# Fitting an antibody to YoeB

A tyrosine near the C terminus of the bacterial endoribonuclease YoeB offers a binder both an aromatic ring to lean on and a hydroxyl for hydrogen bonding. Here it meets an antibody Fv. All structures and binding outcomes that follow come from a model's predictions, not from experiments.

Target sequence: MKVTFTRDGWADYTSWANERATLKRINRMIEEAVRDPAVGIGKPERLSHNLSGYWSRRITDEHRLVYRVRDEELVIVQARYHY

Starting Fv: VH: EVQLVQSGAEVKKPGSSVKVSCKASGGIFSRLTFSWVRQAPGQGLEWMGVILPRLGGADYAQKFQGRVTITADESTSTAYMELSSLRSEDTAVYYCARTRGNPIFDALHYWGQGTLVTVSS VL: NFMLTQPHSVSESPGKTVTISCTRSSGSIGSNYVQWYQQRPGSAPTTVIYRNSKRPSGVPDRFSGSIDSSSNSASLTISGLKTEDEADYYCQSRESGSLHAVFGGGTKLTVL

Here is the predicted structure of the unmutated complex.
Amino acid sequence: MKVTFTRDGWADYTSWANERATLKRINRMIEEAVRDPAVGIGKPERLSHNLSGYWSRRITDEHRLVYRVRDEELVIVQARYHY
Amino acid sequence: EVQLVQSGAEVKKPGSSVKVSCKASGGIFSRLTFSWVRQAPGQGLEWMGVILPRLGGADYAQKFQGRVTITADESTSTAYMELSSLRSEDTAVYYCARTRGNPIFDALHYWGQGTLVTVSS
Amino acid sequence: NFMLTQPHSVSESPGKTVTISCTRSSGSIGSNYVQWYQQRPGSAPTTVIYRNSKRPSGVPDRFSGSIDSSSNSASLTISGLKTEDEADYYCQSRESGSLHAVFGGGTKLTVL
Repeated sequence: MKVTFTRDGWADYTSWANERATLKRINRMIEEAVRDPAVGIGKPERLSHNLSGYWSRRITDEHRLVYRVRDEELVIVQARYHY
Repeated sequence: EVQLVQSGAEVKKPGSSVKVSCKASGGIFSRLTFSWVRQAPGQGLEWMGVILPRLGGADYAQKFQGRVTITADESTSTAYMELSSLRSEDTAVYYCARTRGNPIFDALHYWGQGTLVTVSS
Repeated sequence: NFMLTQPHSVSESPGKTVTISCTRSSGSIGSNYVQWYQQRPGSAPTTVIYRNSKRPSGVPDRFSGSIDSSSNSASLTISGLKTEDEADYYCQSRESGSLHAVFGGGTKLTVL
């Protein structure tokens, strides 16, 4: 399965560059989601039945990894909480 | 300055539709999550639905499924709620509310002033 | 597919402490964050507690929130009650795997 980042997803991902433990956790989540979107660390859950293919995992209490699965592609939509 | 400014009060007849607007300022509109919540006179808060503009999707409480449509216009930074087939029990104040930023599962930190919709025969 | 049950009303004197309960009918209270909203008459709600126990900027520290897995409930505690705390209070949570929010029925707090 290909891994793609939206503009916001990539900005979030790269913002963790100096937070090695968090970035390692995110990388593991992405690897696990590529194998099975529903299985892995961070308590994967669907966003909604009406938002087909969208999933969420808990990076921390406040930060979530949000991704979409479609057509053999895993799209990272966001990976950091912003105010 | 964060503000949610809603359209003015409306008086509607049963069987008609109403469309309430919610113009947002502050934050990046496409990253925010907008919910609609109503409150009948003397009653509690009732969640109607949500839109996530960056995901291009909305979801609705089962009670309103088929009667409510929630949309967003990024170019005007405005969210909309349209409720059709109005009944007298739809008389309520309708609120829009949003998150502080991009979290999908966050509290509704900012609320509009509310829009009274009165449905009378 | 759950309900949040709150007492219809609570009352207490200025300077005292009140606790408002919010009991979840099915599923674990700890599975999804509990939020608390204050609504004064004629006004829109405002957030006083989010993520079970956190206060937004501007909310005094006499407001606190907690959850209790054994009773499957959340609590809003207001210490040092002031007359301006007189309002309706709503808890809110969501259904897992869903964007759907559920509000409690609301609690009228009277400060005598």

Antibody residues carry H: or L: for the heavy or light chain and are numbered sequentially along each. Unprefixed residues, including that tyrosine, Tyr81, belong to YoeB. Each mutant is compared with the parent sequence, meaning the best design so far.

## 1. H:G56E

Problem: H:Gly56 in CDR-H2 has no steady contact with YoeB. What does a glutamate do here?

Solution: The predicted effect is positive, and H:G56E joins the parent sequence. The glutamate finds no steady partner either, although neighboring H:Leu55 now rests against Val77. The loop may settle differently, but direct contacts do not explain the gain.

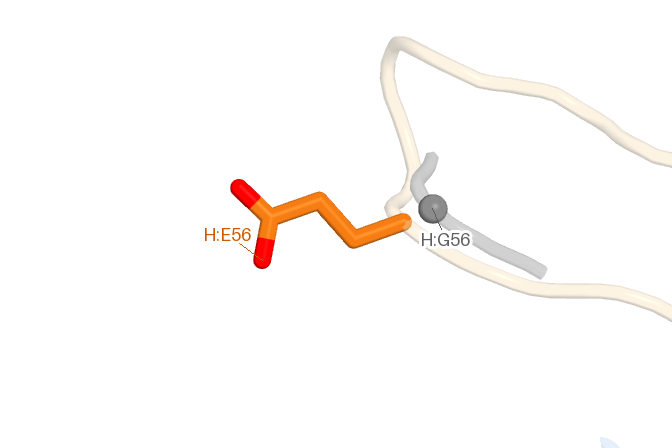
H:G56E, with the old residue gray and the new orange; target residues, blue in close-ups, are too distant to appear. Each close-up shows one of several predicted models, with close polar atoms joined by dashes; only those that persist from model to model count as bonds in the text.

## 2. H:I104G and L:R94G

Problem: H:Ile104 in CDR-H3 packs against Leu47 and Val66. L:Arg94 in CDR-L3 forms a salt bridge with Glu45, near the like-charged Arg64. What if both become glycine?

Solution: This mutant has a negative predicted effect. Neither glycine holds a contact, the pose shifts, and H:Asn102 loses hydrogen bonds to Gln78 and Arg80. Lost hydrophobic packing, lost charge pairing or both could be responsible.

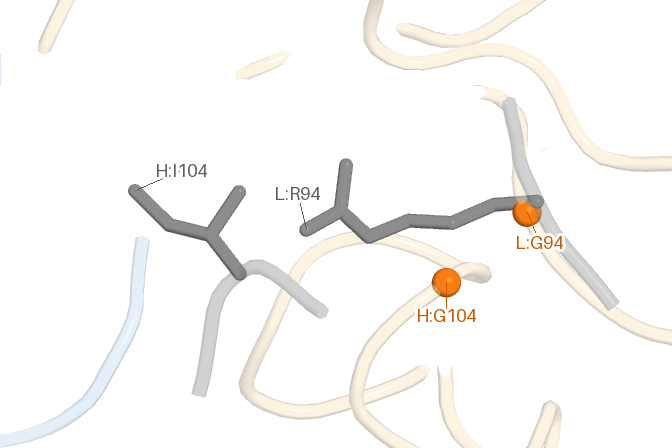
H:I104G and L:R94G, with the old binder overlaid on the new pose and no target residue in range.

## 3. H:I104L and H:F105P

Problem: H:Ile104 touches Leu47 and Val66, while H:Phe105 lies against Leu47 and Arg64. How do leucine and proline compare?

Solution: The predicted effect is negative. Leucine retains only Leu47, proline has no steady contact, and the pose moves, again breaking bonds from H:Asn102. The patch probably favors the original shapes, though proline may also distort the loop.

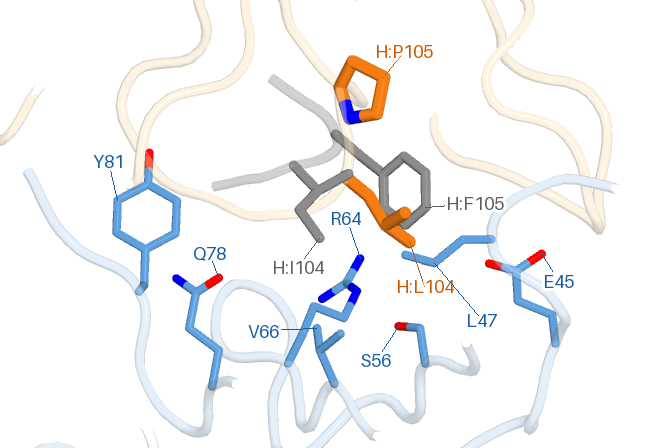
H:I104L and H:F105P among target residues including Leu47, Arg64 and Val66.

## 4. H:R100N

Problem: H:Arg100 in CDR-H3 leans on Tyr83. What happens with a shorter, uncharged asparagine?

Solution: The substitution is negative in the prediction. Asparagine only grazes Tyr81, His82 and Tyr83, and the backbone hydrogen bond between L:Leu99 and Leu47 disappears. Shorter reach may loosen the fit in this version of the loop.

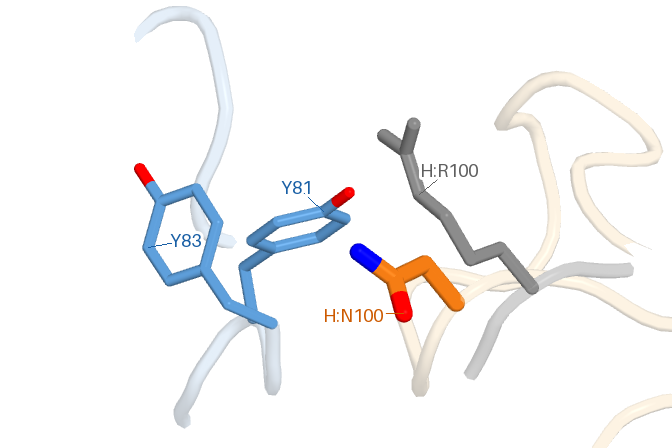
H:R100N beside Tyr81 and Tyr83.

## 5. H:R100N and H:P103A

Problem: H:Arg100 contacts Tyr83, and H:Pro103 contacts Tyr81. What if the same asparagine arrives together with an alanine in place of the proline?

Solution: Now the predicted effect is positive, and both substitutions are carried forward. H:Asn100 packs against Tyr83 and H:Ala103 against Tyr81, while H:Asn102 gains packing with Gln78 and L:Leu99 with Leu47. Comparison with mutant 4 points to H:P103A, at least alongside asparagine. Removing proline's backbone constraint may let the loop seat more closely.

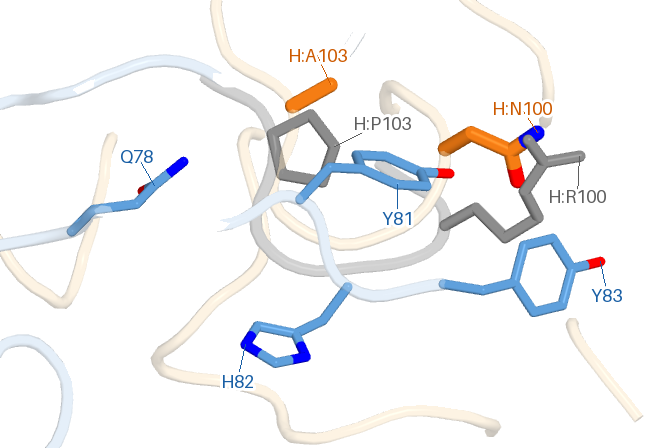
H:R100N and H:P103A with Gln78, Tyr81, His82 and Tyr83.

## 6. H:I104W

Problem: In the new parent sequence, H:Ile104 sits against Val66. How does the site respond to tryptophan?

Solution: The predicted effect is strongly negative. The indole contacts Leu47 and Ser56 instead of Val66, and both H:Arg54 and H:Asn102 lose hydrogen bonds to Gln78. The ring is probably too bulky for the space that isoleucine fills.

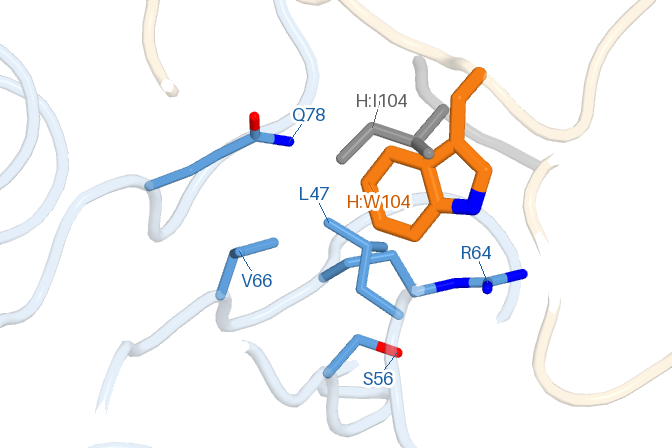
H:I104W with Leu47, Ser56, Arg64, Val66 and Gln78.

## 7. L:S96T and L:H100E

Problem: In CDR-L3, L:Ser96 brushes Glu45 and L:His100 has no steady contact. What do threonine and glutamate change?

Solution: Their predicted effect is positive, so both enter the parent sequence. L:Thr96 and H:Phe105 now pack against Glu45, although some contacts elsewhere lapse. Threonine's extra methyl may improve the fit, and L:Glu100, though unpartnered, may suit an arginine-rich site electrostatically. Their contributions cannot be separated.

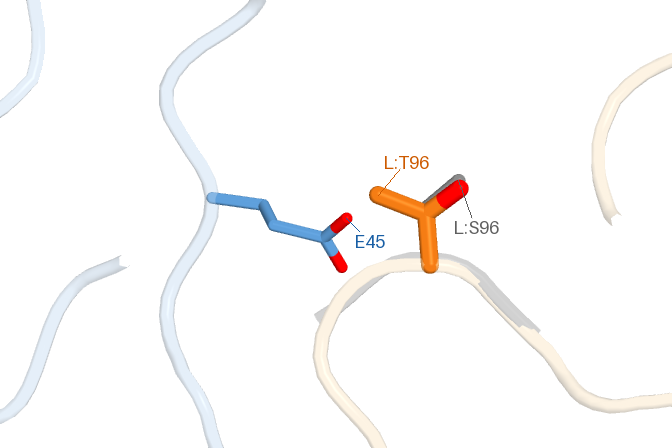
L:S96T next to Glu45.

## 8. H:T99G and L:A101P

Problem: Neither H:Thr99 in CDR-H3 nor L:Ala101 in CDR-L3 steadily touches YoeB. Do a flexible glycine and a rigid proline matter here?

Solution: The predicted effect is neutral, and the parent sequence stays. Neither newcomer engages the target. H:Tyr110 gains a hydrogen bond to Tyr83 while packing at Val66 and Ser48 is lost, changes that may offset each other.

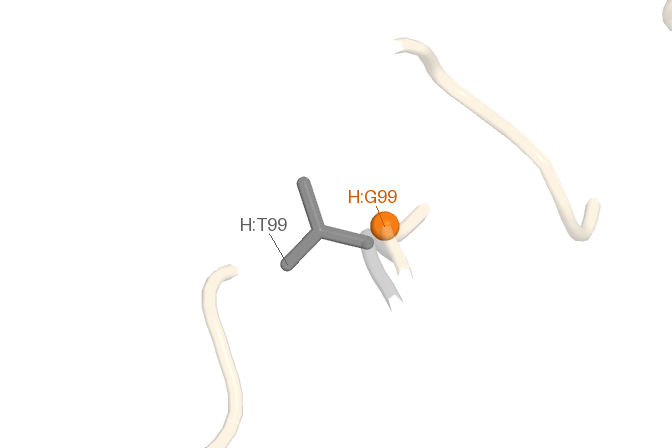
H:T99G, with no target residue near enough to draw.

## 9. H:T33I and L:A101P

Problem: H:Thr33 in CDR-H1, like L:Ala101, lacks a steady target contact. What comes of pairing an isoleucine there with the same proline?

Solution: The pair is neutral in the prediction and is not kept. Both positions remain out of steady contact. H:Arg54 takes over the Asp8 salt bridge from H:Arg31 and releases Gln78, possibly an even trade.

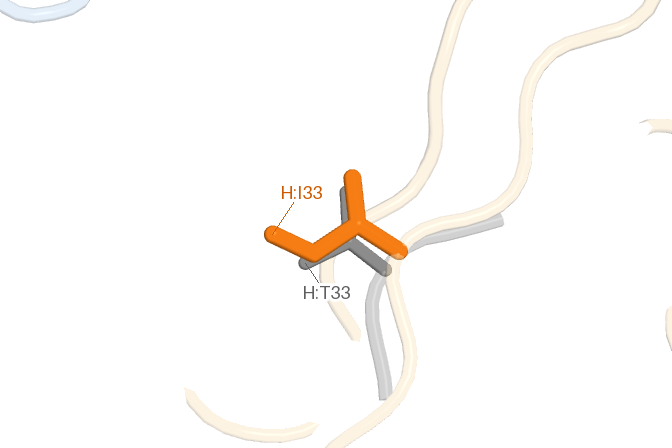
H:T33I, with no target residue in drawing range.

## 10. H:D59Q and H:A103I

Problem: H:Asp59 in CDR-H2 hydrogen bonds to Ser48 and Asn50 and packs against Asn50 and Leu51. H:Ala103 touches Tyr81. How do the larger glutamine and isoleucine fare?

Solution: Together they have a negative predicted effect. Glutamine keeps the Ser48 bond but loses the Asn50 bond and the Leu51 contact. Isoleucine still meets Tyr81, but adjacent H:Ile104 leaves Val66. A poorer polar fit and crowding in CDR-H3 are both plausible causes.

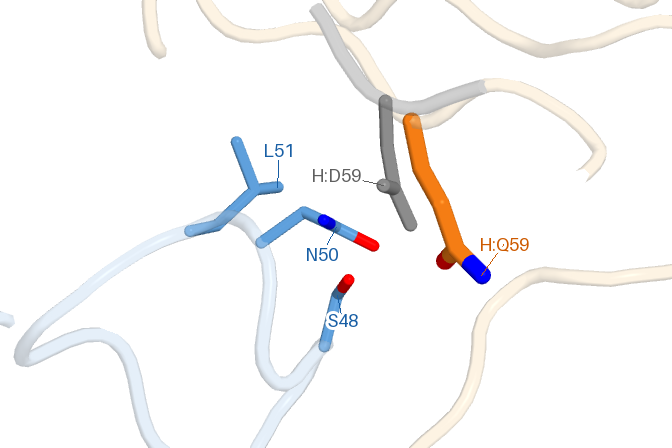
H:D59Q with Ser48, Asn50 and Leu51.

## 11. H:N100R and L:S31D

Problem: H:Asn100 now only skims Tyr81 and Tyr83, as L:Ser31 in CDR-L1 does Arg58. What if H:100 returns to arginine and L:31 becomes aspartate?

Solution: The predicted effect is neutral, leaving the parent sequence in place. Arginine makes only glancing contact with Tyr81, and aspartate forms no salt bridge with Arg58. Both positions seem peripheral in this background.

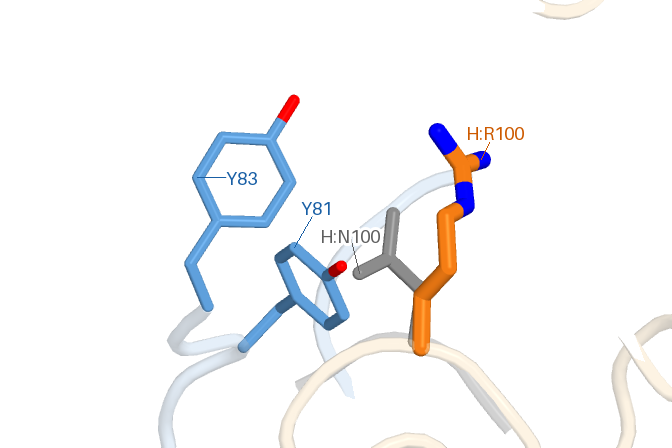
H:N100R near Tyr81 and Tyr83.

## 12. H:A58K

Problem: H:Ala58 in CDR-H2 lightly touches Leu51. Does a long, charged lysine make a difference?

Solution: The prediction is essentially unchanged, and lysine is not adopted. Its contact with Leu51 is just as faint, suggesting that the added length points into solvent.

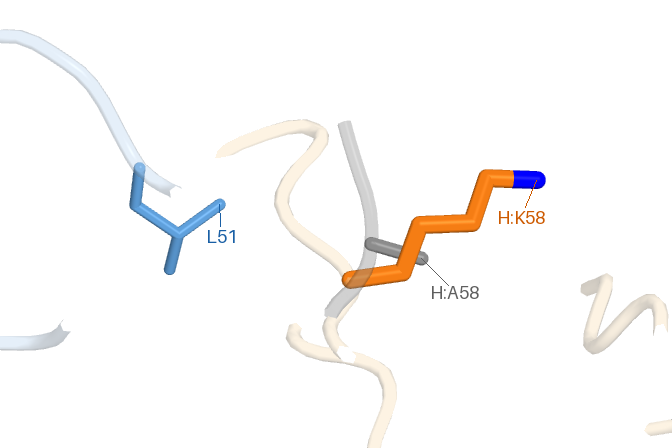
H:A58K beside Leu51.

## 13. H:L55Y and L:G97Y

Problem: H:Leu55 nestles against Tyr54 and Val77, and the backbone of L:Gly97 hydrogen bonds to Glu45. What does tyrosine do at both positions?

Solution: A large negative effect is predicted. H:Tyr55 adds contacts with Leu47 and Val66 and a hydrogen bond to Gln78, while L:Tyr97 lies against Glu45 and Arg46. However, H:Ile104 loses Val66, and the binder's backbone bonds to Glu45, Leu47 and Gln78 vanish. The rings appear to gain their contacts by displacing more useful ones.

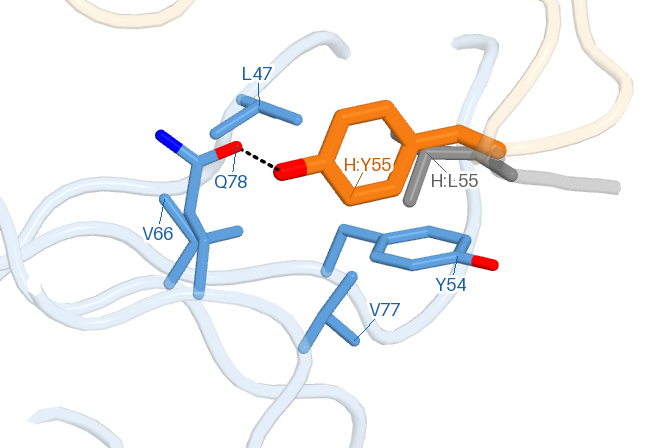
H:L55Y with Leu47, Tyr54, Val66, Val77 and Gln78.

## 14. L:R94G and L:T96L

Problem: L:Arg94 pairs with Glu45 but sits near the positive Arg58 and Arg64. L:Thr96 also contacts Glu45. What follows from glycine and leucine in their places?

Solution: The predicted effect is negative. The salt bridge goes, leucine merely brushes Glu45 and Arg58, and H:Phe105 loses Glu45 too. Holding this glutamate probably outweighs any relief from charge repulsion.

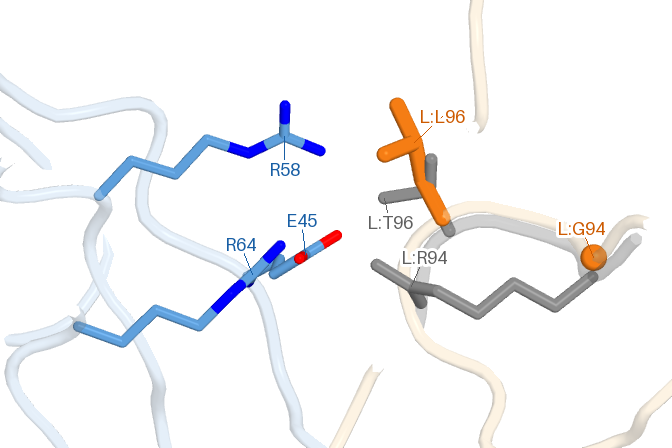
L:R94G and L:T96L with Glu45, Arg58 and Arg64.

## 15. H:T99G

Problem: H:Thr99 has no steady partner on YoeB. What does glycine do here on its own?

Solution: Its predicted effect is neutral, and the parent sequence stands. Glycine has no steady partner either. As in mutant 8, this side chain seems to contribute little.

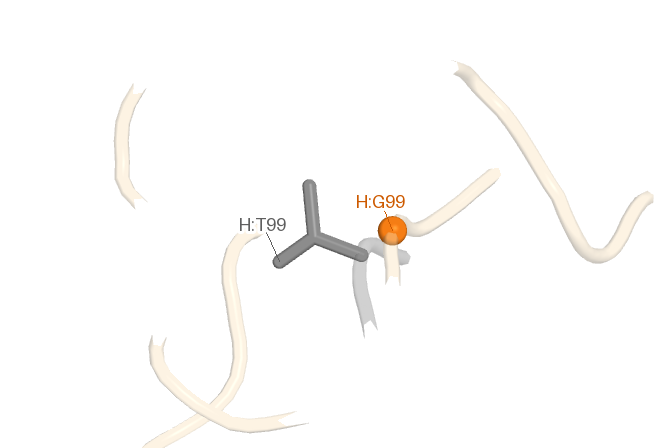
H:T99G, with no target residue close enough to show.

## 16. H:L55Y and H:N100V

Problem: H:Leu55 packs against Tyr54 and Val77, while H:Asn100 grazes Tyr81 and Tyr83. How do tyrosine and valine perform together?

Solution: The prediction comes out negative. Valine rests on Tyr83, and tyrosine again spreads to Leu47, Val66 and Gln78. As in mutant 13, H:Ile104 loses Val66, and H:Asn102 and L:Leu99 lose backbone bonds. The repeated pattern implicates tyrosine, although it is never tested alone.

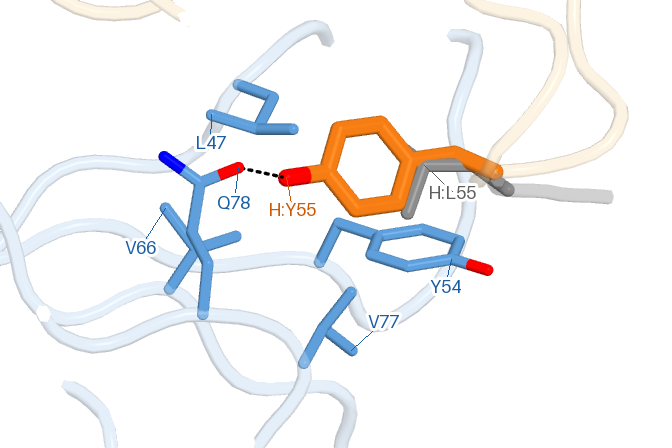
H:L55Y among Leu47, Tyr54, Val66, Val77 and Gln78.

## 17. L:G97L and L:S98F

Problem: L:Gly97 bonds to Glu45 through its backbone, and L:Ser98 skims Arg46 and Leu47. What happens with leucine and phenylalanine?

Solution: The predicted effect is strongly negative. Phenylalanine reaches Ser48 and His49, but leucine makes only faint contacts. Glu45 loses both the backbone bond and its packing with H:Phe105. Since mutant 13 also replaces this glycine, the loop may need its small size or backbone freedom.

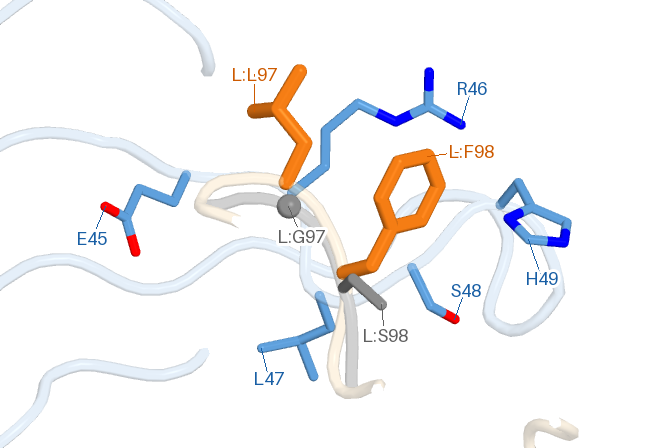
L:G97L and L:S98F along Glu45, Arg46, Leu47, Ser48 and His49.

## What YoeB wants from a binder

The best design is mutant 7, which carries H:G56E, H:R100N, H:P103A, L:S96T and L:H100E. It is predicted to be far better than the start, with a confidently modelled interface.

Final Fv: VH: EVQLVQSGAEVKKPGSSVKVSCKASGGIFSRLTFSWVRQAPGQGLEWMGVILPRLEGADYAQKFQGRVTITADESTSTAYMELSSLRSEDTAVYYCARTNGNAIFDALHYWGQGTLVTVSS VL: NFMLTQPHSVSESPGKTVTISCTRSSGSIGSNYVQWYQQRPGSAPTTVIYRNSKRPSGVPDRFSGSIDSSSNSASLTISGLKTEDEADYYCQSRETGSLEAVFGGGTKLTVL

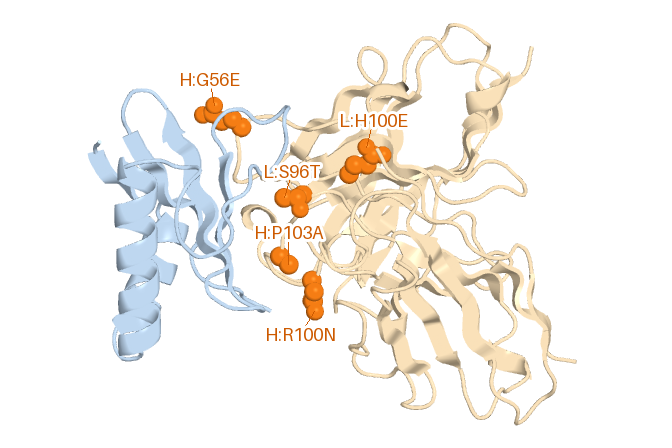
The final complex, with YoeB pale blue, the Fv pale orange and side chains that differ from the start as orange spheres.

At the hydrophobic patch, the predictions favor medium aliphatic side chains, H:Ile104 on Val66 and H:Leu55 on Tyr54 and Val77, with the aromatic H:Phe105 over Leu47. At the target's C terminus they favor a small H:Ala103 against Tyr81, beside H:Asn102, which hydrogen bonds to Gln78, Arg80 and His82. That asparagine is never substituted, but every mutant that loses its Gln78 bond fares worse.

Around Glu45, the preferred arrangement is a positive L:Arg94, a compact L:Thr96 and a glycine at L:97, with L:Leu99 bonding backbone to backbone with Leu47. Acidic residues suit CDR-H2: H:Asp59 bonds to Ser48 and Asn50, and in the final model H:Glu56 forms salt bridges with Arg68 and Arg70 that are not seen when it first appears.

The predictions are largely indifferent to the substitutions tried at H:33, H:58 and H:99. They disfavor tryptophan at H:104 and, on the evidence of paired substitutions, added bulk at H:55 or L:97 and the removal of side chains that grip Leu47, Val66 or Glu45. Above all, they favor side chains that fill the available space while leaving the backbone hydrogen bonds intact.